Q: The target is UPF0235 protein EKK54_05490 from Pseudomonadota, and each chain is numbered sequentially from its first residue.

Target sequence: MVNDKFQLKSANELIVELYVQPGAKVSQVIGCHGERLKIKISSPPVDGKANQEVIDFFAKLFDIARRDVELISGEKSRNKRVLLRGDAQVFMDTLQKLIA

Starting nanobody: EVQLQASGGGFVQPGGSLRLSCAASGYTSYVPSVGWFRQAPGKEREFVSAISGVITGRTYYADSVKGRFTISRDNSKNTVYLQMNSLRAEDTATYYCAPLGVSGNPSSAEDYAYWGQGTQVTVSS

Modelled complex:
Amino acid sequence: MVNDKFQLKSANELIVELYVQPGAKVSQVIGCHGERLKIKISSPPVDGKANQEVIDFFAKLFDIARRDVELISGEKSRNKRVLLRGDAQVFMDTLQKLIA
Amino acid sequence: EVQLQASGGGFVQPGGSLRLSCAASGYTSYVPSVGWFRQAPGKEREFVSAISGVITGRTYYADSVKGRFTISRDNSKNTVYLQMNSLRAEDTATYYCAPLGVSGNPSSAEDYAYWGQGTQVTVSS
Repeated sequence: MVNDKFQLKSANELIVELYVQPGAKVSQVIGCHGERLKIKISSPPVDGKANQEVIDFFAKLFDIARRDVELISGEKSRNKRVLLRGDAQVFMDTLQKLIA
Repeated sequence: EVQLQASGGGFVQPGGSLRLSCAASGYTSYVPSVGWFRQAPGKEREFVSAISGVITGRTYYADSVKGRFTISRDNSKNTVYLQMNSLRAEDTATYYCAPLGVSGNPSSAEDYAYWGQGTQVTVSS
């Protein structure tokens, strides 16, 4: 079935639907929250820092440049969408294994 | 909060080998970076090794263990391993693993969180 958490926009672009929970000491993938990938992030409750931490998290997770991670919606919401640029199938396969 | 647990310690002769494992007990959560530190009684906690990233896996080593220790990650088991070869008496310590914050310095203990119980490594004749 089509996976609502992960959308292959192209061979080089993956969209990931996120549920983001701030306030953790260390950022981590937790599993799923409904149709979204659930992550905890380490950020104080300060404007903009949660979004920056999400970008940094995926950049570090996949060892890609920060410019290759784009927050495309949900700037002020726990429900966020990010675009990952690179080998989209590898990104999707990796994330699916992490939450299996 | 989930703590990573170190295991696989034991007694070994100088020149011997051990492999330590670092995994969450009974619950899986995934962090991009994991580090190993060690501490002998009465001494400061000392950086040993760290790994970050899931595809390429950048690795970091203290000078004292370079060439002897190898850190690796098995993503299918969500486990980080520390292979310790050519062990010496000075490697005797309790070994701890912990997750590293996204902006953290791999060699800086204060940038790690959720220190669990360690595993004892004793290198002795």

A: All structures and outcomes here are model-based predictions, untested by experiment.

Q: What does Tyr27Phe + Tyr30His + Gly53Ala + Val102Leu do to the nanobody?

A: The modelled interaction gets weaker, and the candidate has no reliable placement on the target. In the starting design, Tyr30 in CDR1 makes a backbone hydrogen bond with target Val29 and rests against target Leu61 and Leu98. Val102 in CDR3 lies against target Asp56, Phe57 and Lys60. A more polar histidine may suit the leucines poorly, but no mutation can be singled out.

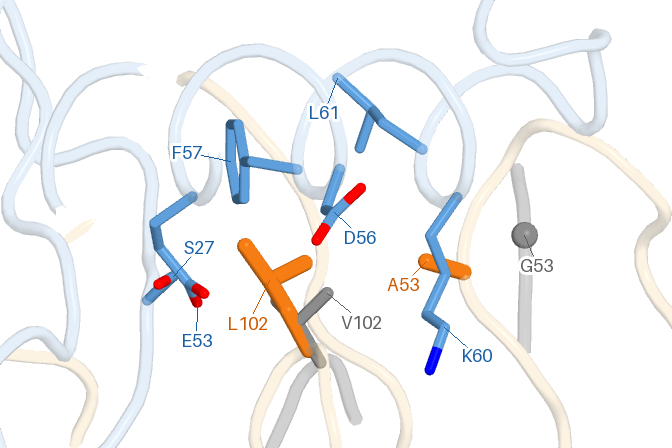
Val102Leu and Gly53Ala overlaid on the earlier pose near target Asp56, Phe57, Lys60 and Leu61, with old side chains gray, new ones orange and target residues blue. Each close-up shows one of several predicted models, with close polar atoms joined by dashes; the description keeps to bonds found in a majority of the models.

Q: What about Ser103Tyr, in CDR3?

A: The predicted effect is positive, making this the best design so far. The serine has no lasting contact, whereas the tyrosine lies against target Glu53 and Asp56, hydrogen bonding to Asp56 and the Glu53 backbone. Its longer reach and hydroxyl group probably suit this acidic stretch of helix, even though binder Val102 loses its packing against Lys60.

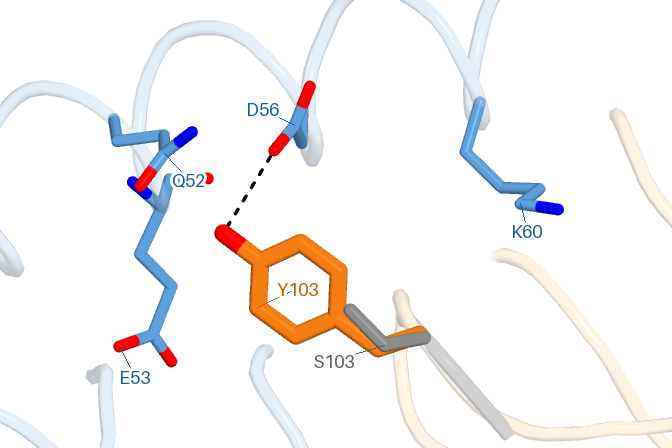
Ser103Tyr beside target Glu53, Asp56 and Lys60.

Q: How does Ser52Ala + Arg58Ala, in CDR2, fare?

A: It is strongly disfavored by the calculation, with no dependable pose. Ser52 only grazes target Lys60, but Arg58 forms a salt bridge with target Asp63, which alanine cannot make. Losing that charge pair is a plausible cause, though the serine changes too.

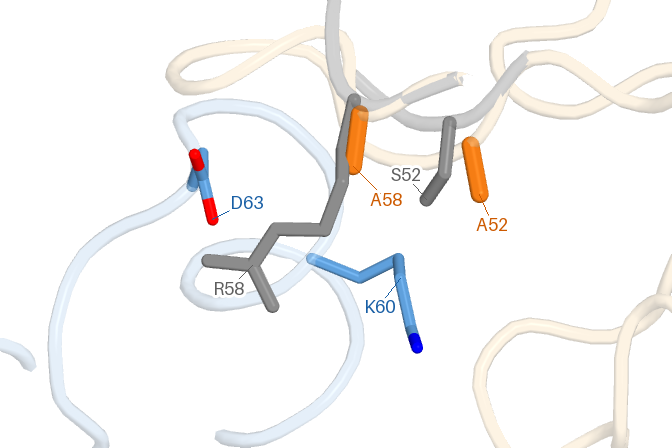
Arg58Ala and Ser52Ala overlaid on the earlier pose near target Lys60 and Asp63.

Q: And Gly53Leu + Pro99Met + Leu100Asp + Tyr114Gln?

A: This candidate comes out far behind in the prediction, and its position is uncertain. In the best design so far, CDR3 meets a target loop: Pro99 touches Val26, Leu100 brushes it, and Tyr114 covers Lys25 and Val26 while hydrogen bonding to the Lys25 backbone. Polar replacements may fit that valine badly, and leucine at binder position 53 may crowd target Lys60 and Leu61.

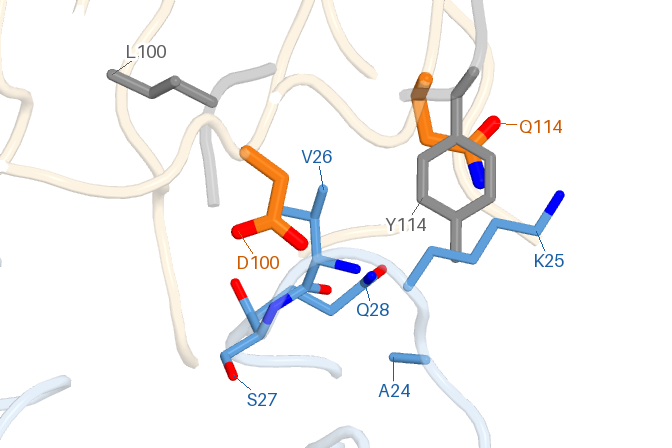
Tyr114Gln and Leu100Asp overlaid on the earlier pose near target Lys25 and Val26.

Q: What happens with Ser29Phe + Tyr30His + Gly101Ile + Tyr114Lys?

A: The modelled interaction gets much weaker, and no clear arrangement emerges. Phenylalanine cannot keep the side-chain hydrogen bonding available to Ser29, which bonds to target Gln28. The tyrosines that meet target Leu98 and the Lys25 loop are both replaced, and a lysine next to Lys25 could be repelled. These possibilities cannot be separated.

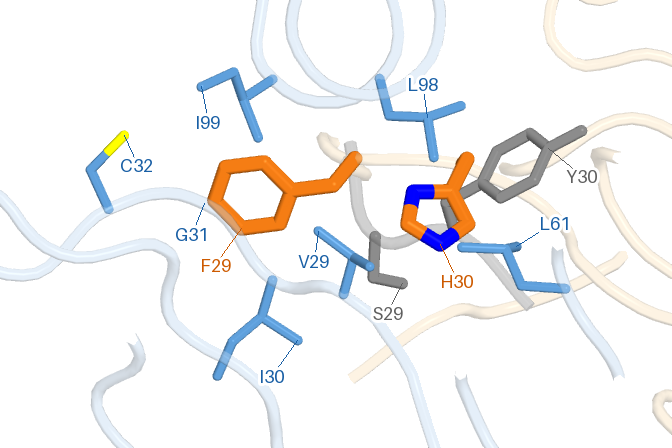
Tyr30His and Ser29Phe overlaid on the earlier pose near target Val29, Ile30, Leu61 and Leu98.

Q: How about Val31Gly + Gly57Ile + Leu100Gly + Tyr103Gly?

A: It is predicted to be highly deleterious, without a trustworthy pose. The mutations strip away Val31, which sits against target Val26, and Tyr103, which engages target Glu53 and Asp56. The added glycines could also loosen the binder's loops.

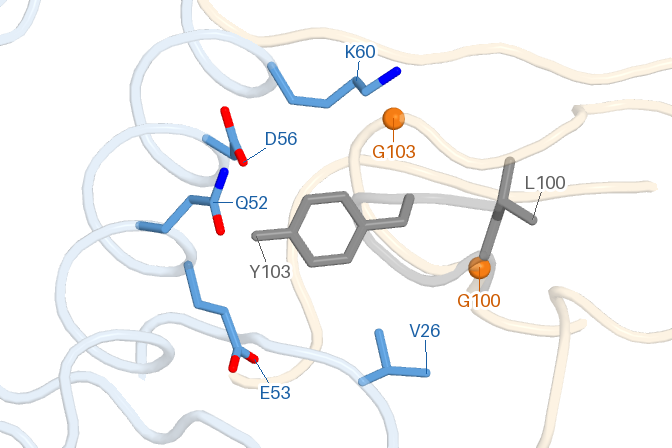
Tyr103Gly and Leu100Gly overlaid on the earlier pose near target Val26, Glu53 and Asp56.

Q: What is the outcome of Ser29Leu + Val102Arg?

A: The predicted effect is strongly negative, and the binder's placement is unresolved. Ser29 is the partner of target Gln28, and Val102 fits against target Asp56 and Phe57. Arginine might seem a match for the aspartate, but it could be too long and polar beside the phenylalanine. The loss of the serine may matter as well.

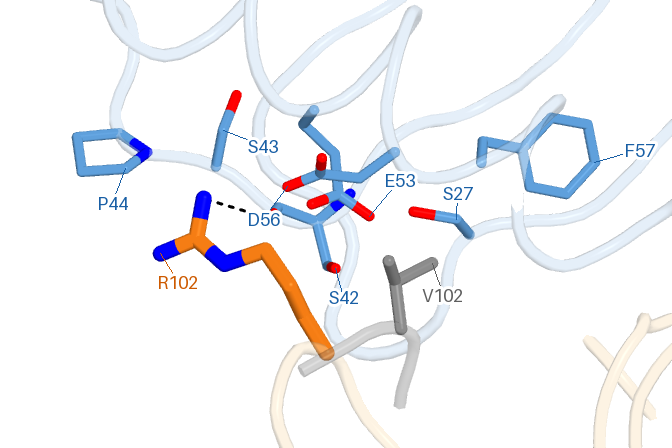
Val102Arg near target Glu53, Asp56 and Phe57.

Q: What does Val31Gly do alone?

A: It comes out far behind in the prediction, with no settled pose. This CDR1 valine leans on target Val26, and glycine has no side chain to offer. In this sequence, that nonpolar contact or the valine's restraint on the loop appears to matter.

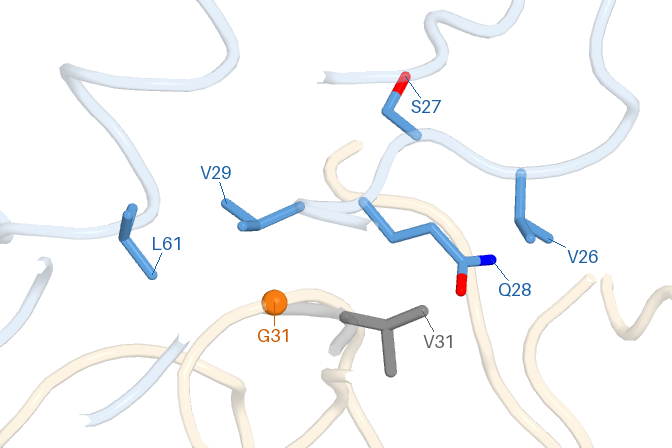
Val31Gly near target Val26, Gln28 and Leu61.

Q: And Pro32Leu + Gly101Phe?

A: The calculation heavily disfavors the pair and cannot place the binder reliably. Pro32 in CDR1 nestles against Phe57, Lys60 and Leu61 on a target helix, while Gly101 in CDR3 just skims target Val26. Larger side chains may not fit at either spot, and leucine also gives up proline's rigidity.

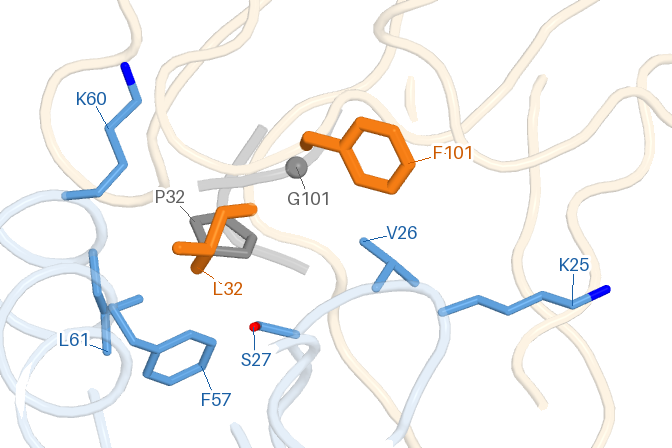
Pro32Leu and Gly101Phe near target Val26, Phe57, Lys60 and Leu61.

Q: How does Pro99Val fare?

A: The modelled interaction becomes much weaker, with the pose left in doubt. Pro99 contacts target Val26. Valine is similarly small and nonpolar, so that contact hardly explains the result; the proline may instead hold CDR3 in a useful shape.

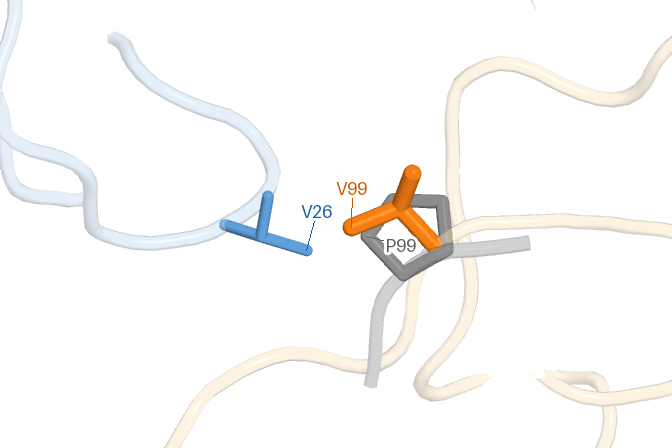
Pro99Val beside target Val26.

Q: What about Thr28Asp + Arg58Lys + Pro99Leu + Leu100Gln?

A: This is predicted to be deleterious, again without a convincing pose. Thr28 only brushes target Leu98, and lysine keeps the charge with which Arg58 pairs with target Asp63. Losing Pro99 is a reasonable suspect, given the valine result, but it is not isolated here.

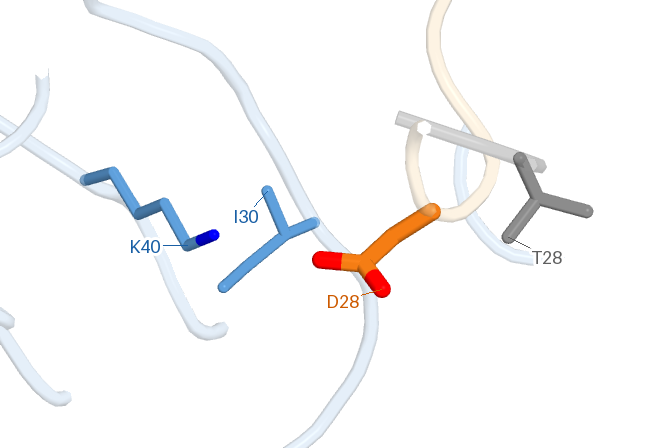
Thr28Asp near target Ile30 and Lys40.

Q: What comes of Thr56Arg + Arg58Lys + Tyr103Lys + Glu110Asp?

A: It comes out ahead in the prediction and becomes the best design so far. Lys103 trades the tyrosine's hydrogen bonds for a salt bridge with target Asp56, and Lys58 keeps the bridge to target Asp63. Neither Arg56 nor Asp110 of the binder holds a lasting contact.

At target Lys25, the binder's Glu1 moves in, while Ala113 lets go and Tyr114 loses its hydrogen bond and its contact with Val26. The new charge pair is an appealing explanation, but the gain belongs to the whole set.

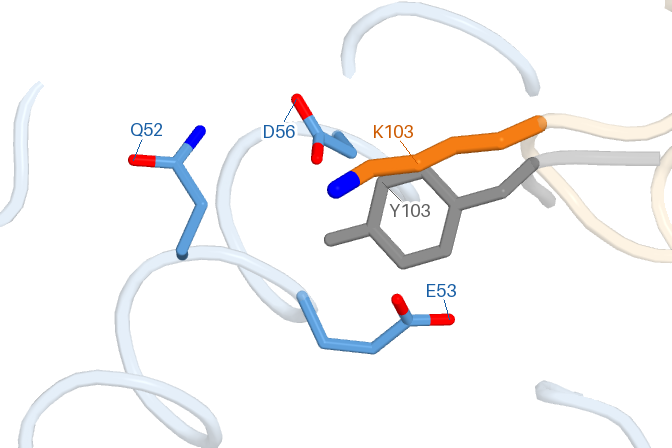
Tyr103Lys near target Gln52, Glu53 and Asp56.

Q: And Pro106Ile, in CDR3?

A: It is predicted to be neutral, so Pro106 stays. Neither side chain keeps in touch with the target. Binder Ala113 and Tyr114 regain their contacts at the target's Lys25 loop as Glu1 withdraws, which suggests these arrangements are roughly equivalent.

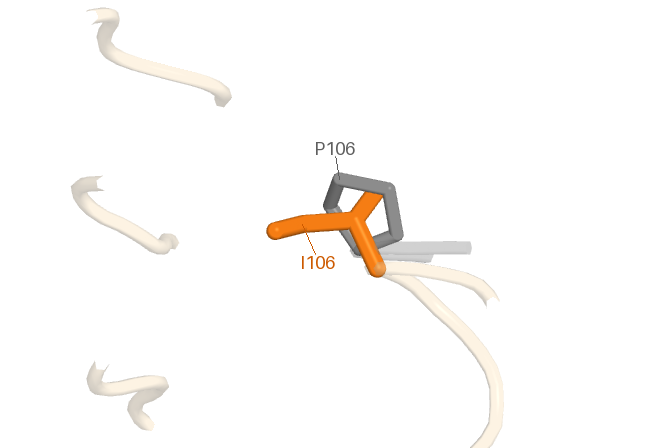
Pro106Ile, with no target residue close enough to be drawn.

Q: How does Tyr30Trp + Ser33Pro do?

A: The predicted effect is sharply negative, and no reliable complex emerges. Tyr30 pairs its backbone with target Val29 and sets its ring against target Leu98, while Ser33 scarcely reaches target Lys60. Tryptophan may be too bulky there, or proline may distort CDR1.

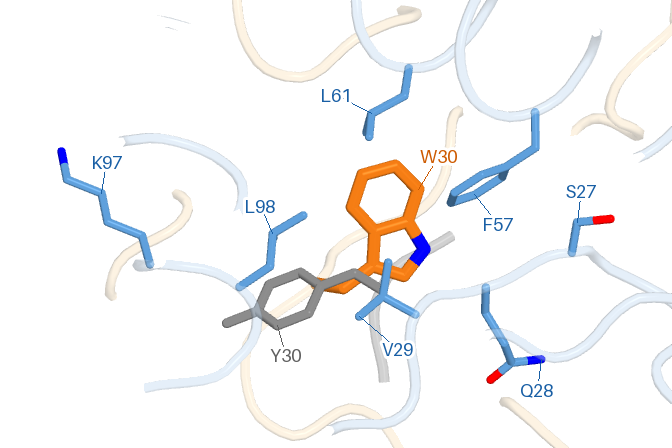
Tyr30Trp near target Val29, Leu61 and Leu98.

Q: What about Tyr30Phe + Lys58Arg?

A: The modelled interaction gets stronger, and this is now the best design so far. Phe30 keeps the backbone bond to target Val29 and touches target Leu61 as well as Leu98. The restored Arg58 bridges to target Asp63, as the lysine does.

Binder Thr28 gains a hydrogen bond to the backbone of target Ile30, Val54 reaches target Thr94, and Ala113 replaces Glu1 at target Lys25. A ring without a hydroxyl plausibly suits the leucines better, although the arginine may contribute.

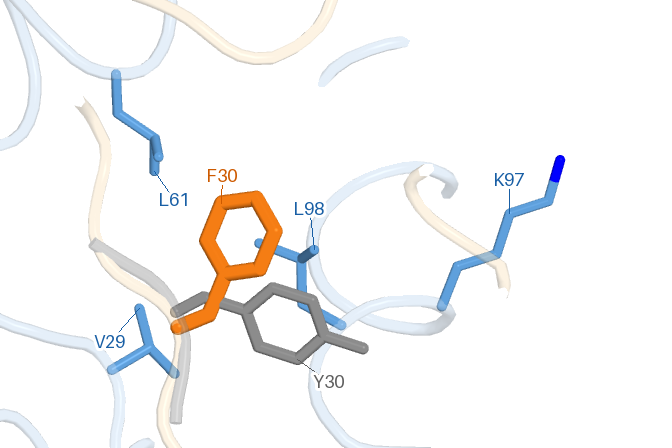
Tyr30Phe near target Val29, Leu61 and Leu98.

Q: What does Val31Gly do in this sequence?

A: It is strongly favored by the calculation and is carried forward. The valine lies against target Val26 and Gln28, whereas the glycine only skims Ser27, Gln28, Phe57 and Leu61. The gains are next door: binder Phe30 adds contacts with target Val29 and Leu95, and Ser29 meets target Ile30. Binder Thr28 loses its hydrogen bond, and Ile55 leaves target Phe91.

Glycine may let CDR1 settle more closely into the nonpolar patch. The same mutation is far worse before Tyr30Phe, Thr56Arg, Tyr103Lys and Glu110Asp are present, so its effect depends on context. The neighboring Phe30 is a likely reason, though unproven.

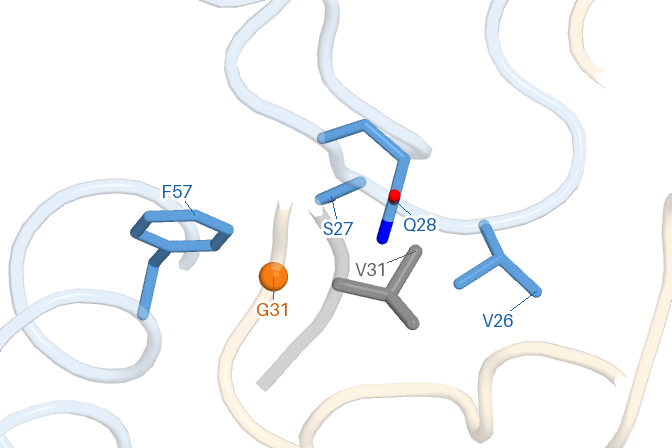
Val31Gly near target Val26, Ser27, Gln28 and Phe57.

Q: And Ile55Arg, in CDR2?

A: The modelled interaction gets much weaker, so the isoleucine stays. Ile55 sits against target Phe62, Val90 and Thr94. Arginine still reaches Phe62 and Val90 but loses Thr94, and binder Phe30 comes away from target Val29, Leu61 and Leu95. New contacts from binder Glu1 to target Lys40 and from Val102 to target Lys60 do not compensate. A charged side chain probably fits this largely nonpolar site poorly and disturbs the packing nearby.

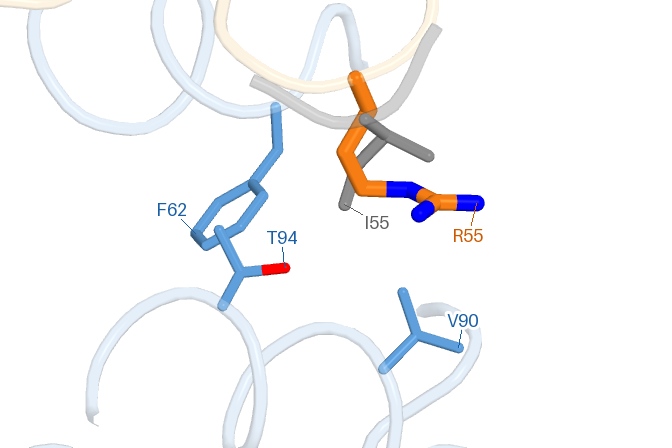
Ile55Arg near target Phe62, Val90 and Thr94.

Q: Which design is best overall?

A: It is the one carrying Tyr30Phe + Val31Gly + Thr56Arg + Ser103Lys + Glu110Asp relative to the start. It comes out far ahead of the starting nanobody in the prediction, and its interface is modelled with confidence.

Final sequence: EVQLQASGGGFVQPGGSLRLSCAASGYTSFGPSVGWFRQAPGKEREFVSAISGVIRGRTYYADSVKGRFTISRDNSKNTVYLQMNSLRAEDTATYYCAPLGVKGNPSSADDYAYWGQGTQVTVSS

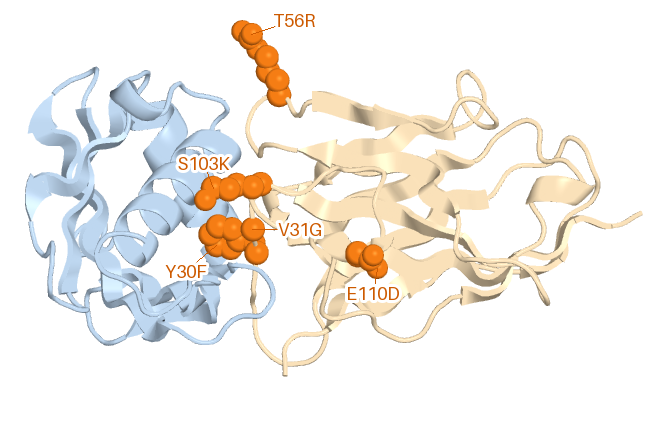
The whole final complex, with the target pale blue, the binder pale orange and side chains that differ from the start as orange spheres.

Q: What does this target want from a binder?

A: The predictions favor nonpolar side chains against its helices. Binder Phe30 contacts target Leu61, Leu95, Leu98 and Ile99, Pro32 fits against Phe57, Lys60 and Leu61, and Val54 and Ile55 cover the area around Phe62, Val90 and Thr94. Backbone hydrogen bonds join Phe30 to target Val29 and Val54 to target Leu61, while framework Asn75 and Asn78 also rest on Leu98.

Around that core, they favor complementary polar partners: arginine or lysine at binder position 58 for target Asp63, and lysine or tyrosine at 103 for target Asp56. Compact Val102 sits by target Phe57, and Pro99, Ala113 and Tyr114 meet the loop bearing target Lys25 and Val26.

The clearest things to avoid are arginine at binder position 55 and valine in place of Pro99. Histidine or tryptophan at 30 and larger residues at 32 or 102 also appear only in disfavored candidates, though always alongside other mutations. Glycine at 31 is favored only in the later sequence containing Phe30, so it should be judged together with its surroundings.